Mutating a minibinder against an FAD-dependent oxidoreductase

The target is an FAD-dependent oxidoreductase from the Terrabacteria group.

Target sequence: MDSTQKNMPVAIIGGGPVGLVAAAHLVKKGEKFVLFEAGDTIGSSMLKWGHVRMFSPWKYNVDKEAKELLTEAGWTSPAEEDLPTGRELVEKYLLPLSNLSGIKKNVFTRAKVVGVAKKASTNSKLNGERMSLFRSM

Starting minibinder: NSIYIRLQAEDPPEALRALLRAARILLGEEEEEEVEEEELEEIIKELKESGDPSTPIRYEDGVFTLRVPEQ

Co-folded model of the target and the binder:
């Protein structure tokens, strides 16, 4: 099993199915991550359409790696052939996933990322200031 | 290179606490103590007054900007 070669922490933006599944995969790999969700709760965007029933049953909506983590924590999958609504996906799948011990502390709701930018360094010429850290204040 | 993450703060002390935890994870620093709420408010005051570019966090108009240096 590939252990932590690190150290490339990941910032996940969005607490929907894609973001939480990414978090589950990172947990399985032992990678560090943070997840930012703008709304008050995980799956907030999906809850806006929470009454809409999916065209795919539970067995196709639940990620395999997420299911393994959930099952180890005592989760019981909904009936695999039932078609979930958006609300059911959040309440019966995404919220339990987000509350797993390997994920919960890395999830930050009410954290609206309004911009992500990368600034190229001015290498080779001058030693631009090296931002040291942020630790210990 | 640096990555800048900007976070909108509805409750500045709560957002700063979350930002500090997220920054520790992103920078690979762990086991740091939680910052007291009184301390968070003092830090926010300093950020509002200073605008010092030497700090990794800035706060302006309800938005925190976190600077994360790339490795």
């Amino acid at each position: 099993m590939d252990s932590t070669q690190k150290n490339m922490p990941v910032a996940i933006i969005g607490g929907g199915p894609v973001g939480l599944v990414a978090a589950a995969h990172l947990v399985k790999k032992g990678e560090k991550f943070v997840l930012f969700e703008a709304g008050d709760t995980i799956g907030s965007s999906m809850l806006k359409w929470g009454h809409v029933r999916m065209f795919s049953p539970w067995k196709y909506n639940v990620d395999k790696e997420a299911k393994e983590l959930l099952t180890e924590a005592g989760w019981t999958s909904p009936a695999e052939e039932d078609l979930p609504t958006g609300r059911e996906l959040v309440e019966k799948y995404l919220l339990p996933l987000s509350n797993l011990s390997g994920i919960k502390k890395n999830v930050f709701t009410r954290a609206k990322v309004v911009g992500v930018a990368k600034k190229a360094s001015t290498n080779s010429k001058l030693n631009g200031e090296r931002m040291s850290l942020f630790r210990s204040m | 290179n640096s990555i800048y993450i900007r976070l909108q703060a509805e409750d500045p002390p709560e957002a700063l606490r979350a930002l500090l935890r997220a920054a520790r994870i992103l920078l690979g620093e762990e086991e740091e103590e939680e910052v007291e709420e009184e301390e968070l408010e003092e830090i926010i005051k300093e950020l509002k007054e200073s605008g010092d570019p030497s700090t990794p966090i800035r706060y302006e108009d309800g938005v925190f900007t976190l600077r994360v240096p790339e490795q």

The structures and binding effects described here, however plausible, are computed rather than measured.

The first mutant carries Arg6Lys and Ala18Thr. Arg6, in the binder's first strand, makes backbone hydrogen bonds with target Val114 and Gly115, while Ala18, in its first helix, rests against target Phe108. The mutant scores far above the starting design and becomes the baseline for further mutations. Both new residues keep the old partners, but the binder shifts, bringing its Leu7 onto target Lys112 and away from Phe36. Threonine may fill the space beside Phe108 better, though neither mutation can be credited alone.

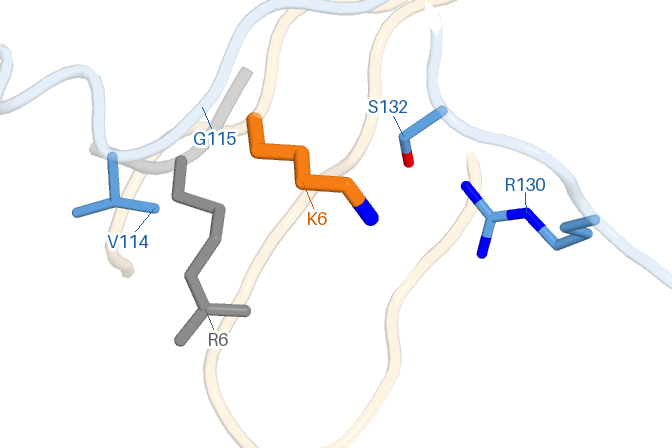
Arg6Lys, with the old side chain in gray, the new one in orange, and target Val114, Gly115, Arg130 and Ser132 in blue. Each close-up shows one of several predicted models, with close polar atoms joined by dashes; the discussion ignores those that don't recur across predictions.

Tyr4Gln and Ile25Leu come next. Binder Tyr4 pairs its backbone with target Ala117 and lies against Lys119, and binder Ile25 touches target Val34, Asn106 and Phe108. This pair underperforms the baseline in silico. In a shifted pose, glutamine keeps the backbone pairing but loses Lys119, and leucine loses Val34. Either loss of packing could explain the decline.

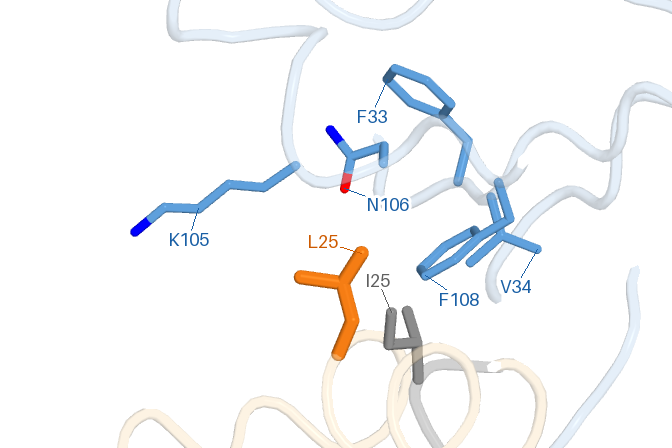
Ile25Leu beside target Val34, Asn106 and Phe108.

Thr18Ile changes a binder residue that meets target Phe108, and Thr65Asp changes one in the third strand with no lasting target contact. The result scores below the baseline. The pose moves and Ile18 adds target Ala111, while Asp65 finds no partner. The larger side chain may displace the helix, or aspartate, a poor strand former, may unsettle the binder's sheet.

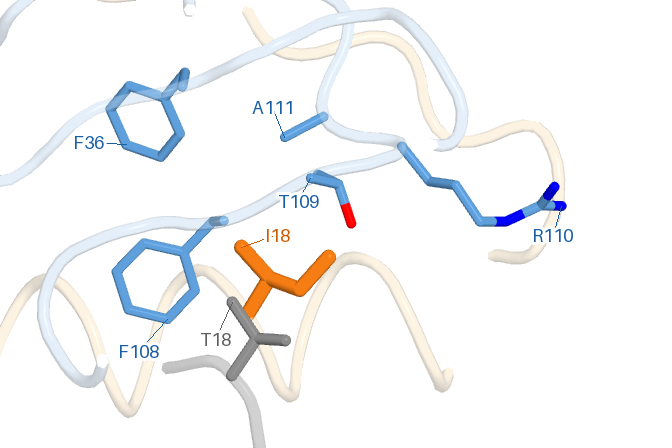
Thr18Ile near target Phe36, Phe108 and Ala111.

Ile25Tyr is paired with Arg58Glu. Binder Ile25 sits among target Val34, Asn106 and Phe108, whereas Arg58, in the binder's second strand, has no regular partner on the target. The mutant scores far below the baseline, and no reliable bound arrangement is predicted. Tyrosine may be too bulky for this site, although the charge reversal could also contribute.

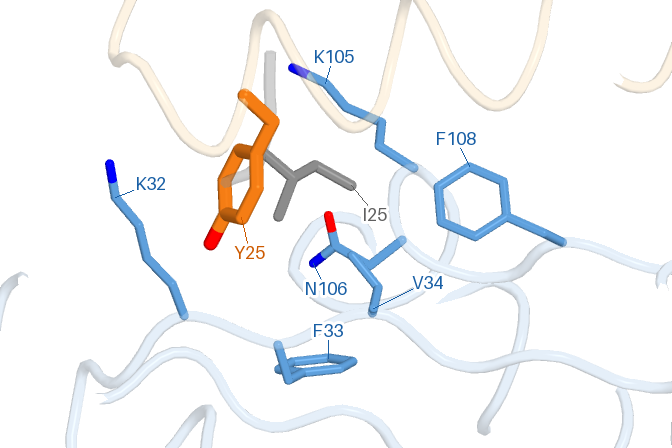
Ile25Tyr among target Lys32, Val34, Asn106 and Phe108.

Thr65Glu and Val68Tyr alter strand and loop residues that do not consistently reach the target. Together they underperform the baseline in silico. Yet Glu65 forms a salt bridge with target Lys119, and Tyr68 packs against target Pro9, Val10 and Ala11 and hydrogen bonds to their backbone. The binder also shifts, with its Arg58 now close to Lys119, so repulsion or a poorer overall fit may outweigh the added contacts.

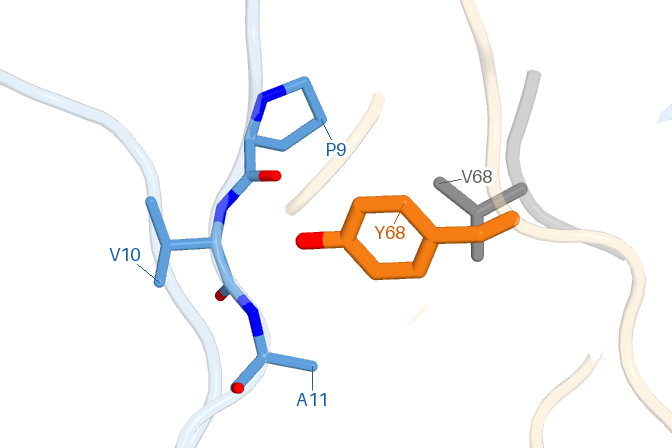
Val68Tyr beside target Pro9, Val10 and Ala11, with the old binder laid onto the new pose.

The next mutant combines Leu26Gln and Glu31Trp. Leu26, in the binder's first helix, covers target Pro9, Phe33 and Val34, while loop residue Glu31 has no persistent contact. It scores far below the baseline and cannot be placed on the target with confidence. A polar amide probably suits that nonpolar patch poorly, but the tryptophan's effect cannot be separated.

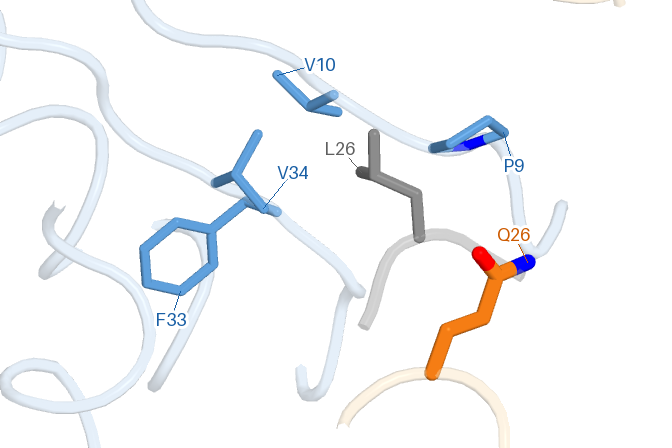
Leu26Gln laid onto the baseline pose, near target Pro9, Phe33 and Val34.

Leu27Tyr replaces a helix residue that grazes target Lys32, and Gln71Asn replaces the binder's terminal residue, which has no settled contact. This mutant outperforms the baseline in silico, and both mutations are carried forward. Tyr27 now lies against target Met131, and Asn71 brushes target Met8. In the adjusted pose, binder Leu7, Ile43 and Pro69 gain target Phe36, Met137 and Pro9, respectively. The benefit may come from this broader nonpolar packing.

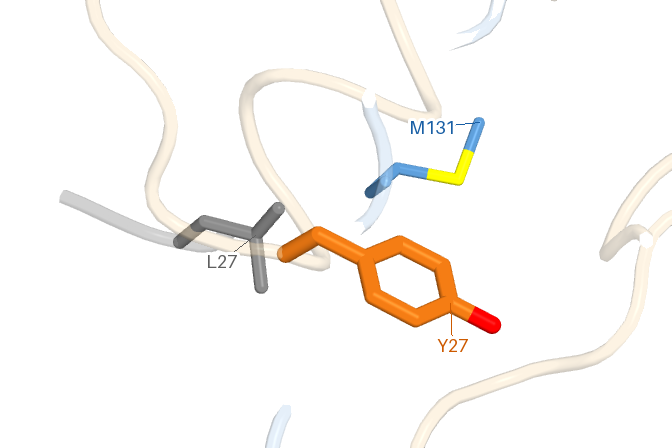
Leu27Tyr beside target Met131.

Glu39Phe and Leu47Thr both fall in the binder's second helix, at positions without stable target contacts. The pair scores below the baseline. Neither new residue engages the target, although binder Leu66 gains target Phe36 and binder Ile43 loses target Met137. The effect is probably indirect, perhaps because threonine supports a helix less well than leucine.

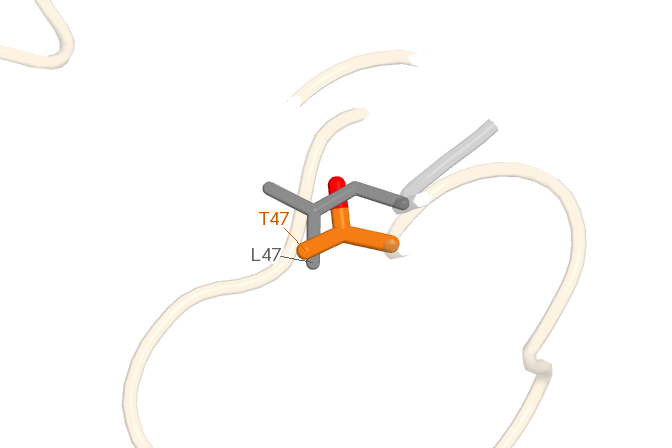
Leu47Thr, with the old binder laid onto the new pose and no target residue near enough to draw.

Leu7Asp comes with Ser54Thr. Binder Leu7 nestles against target Phe36, Ala111 and Val113, and binder Ser54 only skims target Glu129. In silico the mutant underperforms by a wide margin, leaving no dependable pose to inspect. The likelier cause is aspartate, since burying a charge among nonpolar side chains is costly.

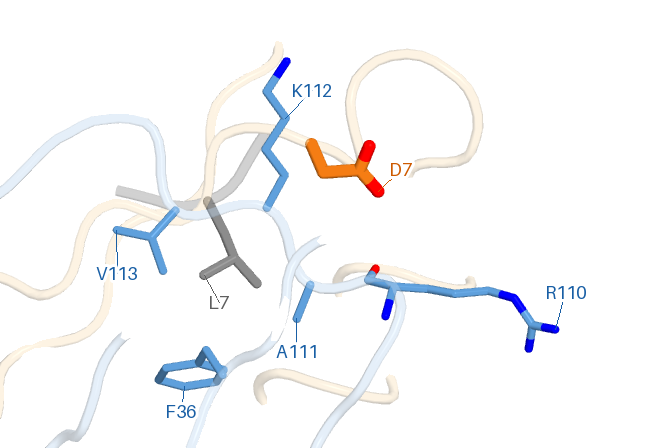
Leu7Asp laid onto the baseline pose, among target Phe36, Ala111 and Val113.

Gln8Glu and Ala23Gly follow. Binder Gln8 hydrogen bonds to target Lys112 and pairs with its backbone, while Ala23 in the first helix has no sustained target contact. The mutant scores above the baseline and replaces it. Glu8 keeps the backbone pairing and forms a salt bridge with Lys112, and Gly23 lightly touches target Phe134. The charge pair is a plausible source of the gain, though the glycine is not tested separately.

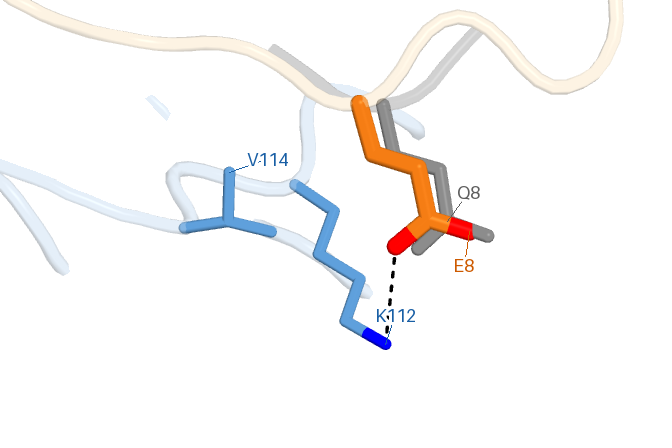
Gln8Glu beside target Lys112 and Val114.

Tyr27Phe and Ile57Val each trim a binder side chain. Tyr27 now only brushes target Lys32 and Arg130, and Ile57 presses on target Phe134. The mutant scores far below the baseline. Phe27 still grazes Lys32 and Val57 retains Phe134, but binder Leu20 loses Phe134, and binder Leu26 takes over from Pro69 against target Pro9. These modest changes do not readily explain so large a drop.

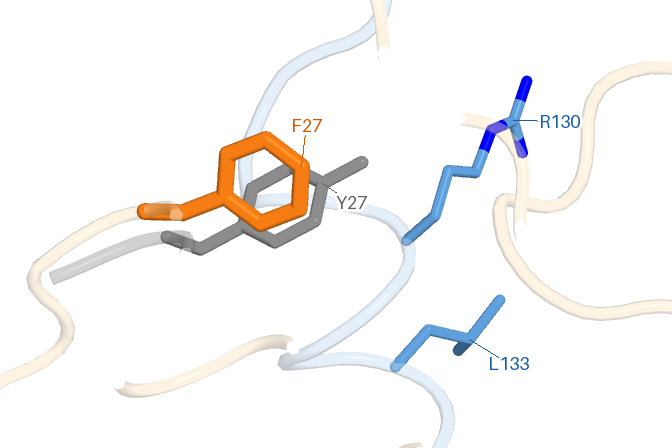
Tyr27Phe near target Arg130 and Leu133.

Ile5Val and Leu7Val shorten side chains on the binder's first strand. Ile5 touches target Val113, and Leu7 touches target Phe36, Ala111, Lys112 and Val113. The mutant scores about level with the baseline, which is retained. Val7 keeps only Ala111, but binder Val5 and Leu19 now reach Phe36. Neighboring nonpolar residues appear to compensate for the shorter side chain.

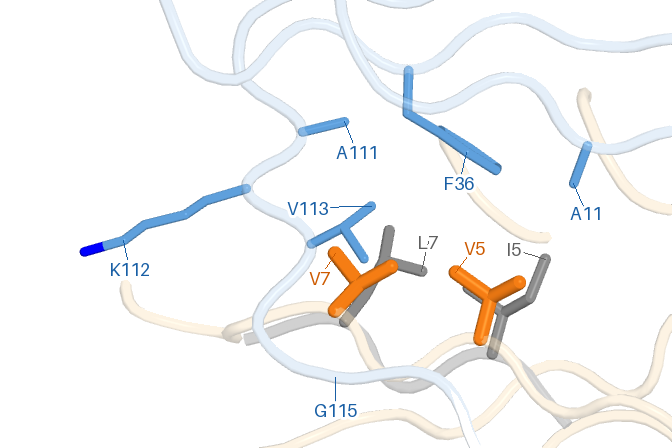
Leu7Val and Ile5Val with target Phe36, Ala111, Lys112 and Val113.

Arg24Lys alters a first-helix residue lying against target Phe134, and Leu47Gln alters a second-helix residue with no regular target partner. The combination greatly underperforms the baseline in silico. Lys24 merely skims target Leu133, Gln47 meets Phe134, and binder Leu7 loses target Val113. Arginine's flat end may cover the aromatic ring better than lysine does. Alternatively, Leu47 may support the binder's fold, since both mutants with a polar residue there fall behind.

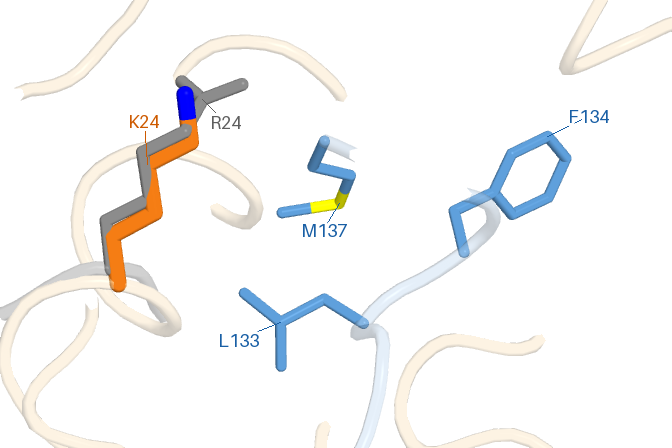
Arg24Lys near target Leu133, Phe134 and Met137.

Tyr4Arg is combined with Ala22Ile. Binder Tyr4 pairs with target Ala117 and leans on Lys119, while binder Ala22 fits against target Val34, Phe36 and Phe108. This mutant scores far below the baseline and yields no trustworthy pose. Isoleucine may crowd a space suited to alanine, and arginine would put a positive charge beside Lys119. Either could be responsible.

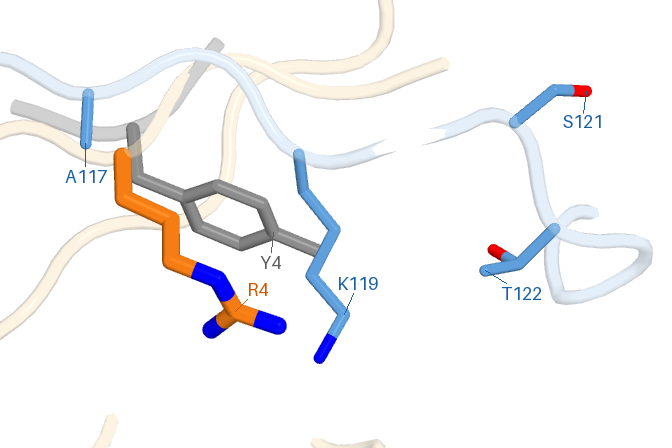
Tyr4Arg beside target Ala117, Lys119 and Ser121.

Lys6Tyr and Thr55Ala change a strand residue paired with target Val114 and Gly115 and a loop residue just touching target Glu129. The score is essentially unchanged, and neither mutation is kept. Tyr6 preserves the pairing, adds packing on target Ala117 and hydrogen bonds to target Lys119, while Ala55 loses its contact. The backbone at position 6 may matter more than these extra side-chain interactions.

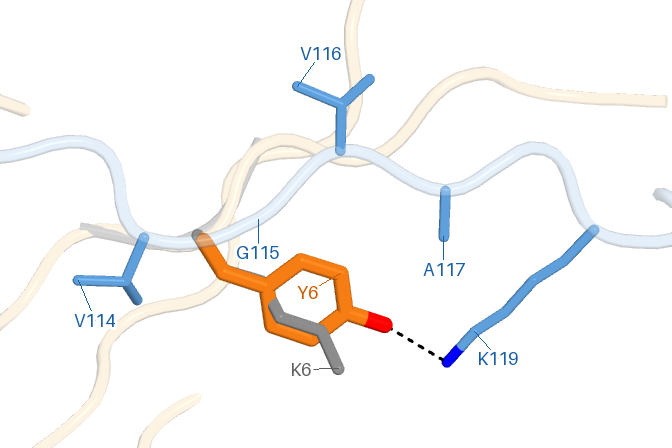
Lys6Tyr along target Val114, Gly115, Ala117 and Lys119.

Leu7Glu is tried with Asn71His. Binder Leu7 occupies the patch formed by target Phe36, Ala111, Lys112 and Val113, and binder Asn71 makes glancing contact with target Gln5, Asn7 and Met8. The mutant scores far below the baseline, with its position on the target unresolved. As with aspartate, a charge at position 7 is the probable cause, despite glutamate's longer reach.

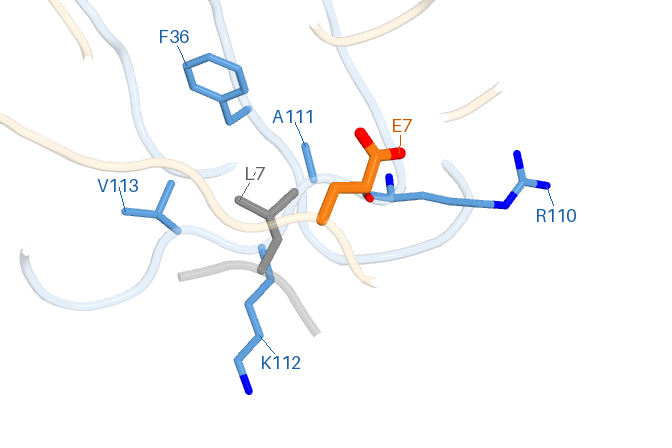
Leu7Glu among target Phe36, Ala111, Lys112 and Val113.

Leu20Ala shortens a helix side chain resting on target Phe134, and Arg58Lys changes one with no consistent target contact. In silico, the pair underperforms the baseline. Binder Ala20 and Leu16 touch target Met137, and binder Asn1 gains target Lys119 and Ser121, but position 20 no longer reaches Phe134. The new contacts apparently do not make up for the leucine's packing.

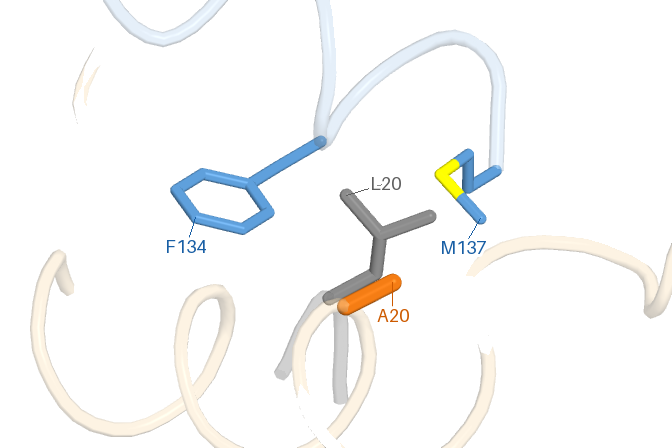
Leu20Ala beside target Phe134 and Met137.

Arg58Met and Val68Leu replace a strand residue without a regular target partner and a loop residue that grazes target Pro9. The mutant scores on a par with the baseline and is not adopted. Leu68 rests on target Ala11, binder Glu29 gains target Phe134, and Met58 remains unengaged. Both positions seem to tolerate these nonpolar replacements without a net benefit.

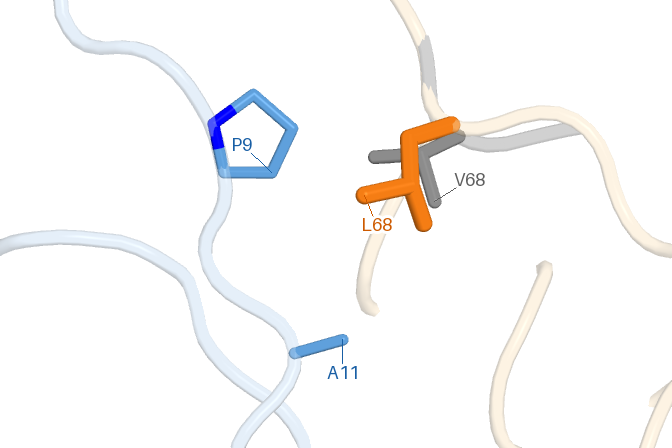
Val68Leu near target Pro9 and Ala11.

The best design overall is the baseline established by Gln8Glu and Ala23Gly, which also carries Arg6Lys, Ala18Thr, Leu27Tyr and Gln71Asn. It scores far above the starting minibinder, and its interface is predicted with confidence.

Final minibinder: NSIYIKLEAEDPPEALRTLLRAGRILYGEEEEEEVEEEELEEIIKELKESGDPSTPIRYEDGVFTLRVPEN

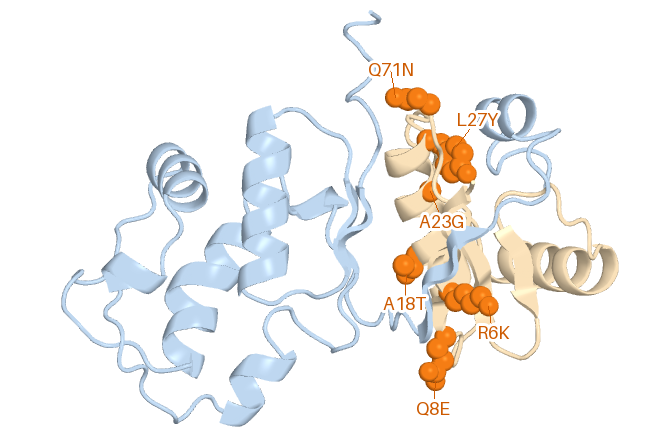
The final complex, with the target in pale blue, the binder in pale orange, and side chains that differ from the start as orange spheres.

The predictions favor a binder whose first strand pairs, through the backbone at positions 2, 4, 6 and 8, with the target stretch from Lys112 to Lys119. Because the mutations come in pairs, individual side-chain preferences remain inferences. They point to tyrosine at position 4 against target Lys119, nonpolar residues at 5 and 7 around target Val113 and Phe36, and glutamate at 8 opposite target Lys112. Position 6 accepts lysine or tyrosine.

On the binder's first helix, the predictions favor small side chains at 18 and 22, with Ile25 and Leu26 completing the cover over target Val34, Phe36 and Phe108. Binder Leu20, Arg24 and Ile57 gather around target Phe134, and binder Tyr27 and Leu47 appear worth keeping despite little direct contact. The changes to avoid are a negative charge at 7, a polar residue at 26 or 47, extra bulk at 22 or 25, and shorter side chains around Phe134. Added contacts at the edge of the interface do not by themselves ensure better predicted binding.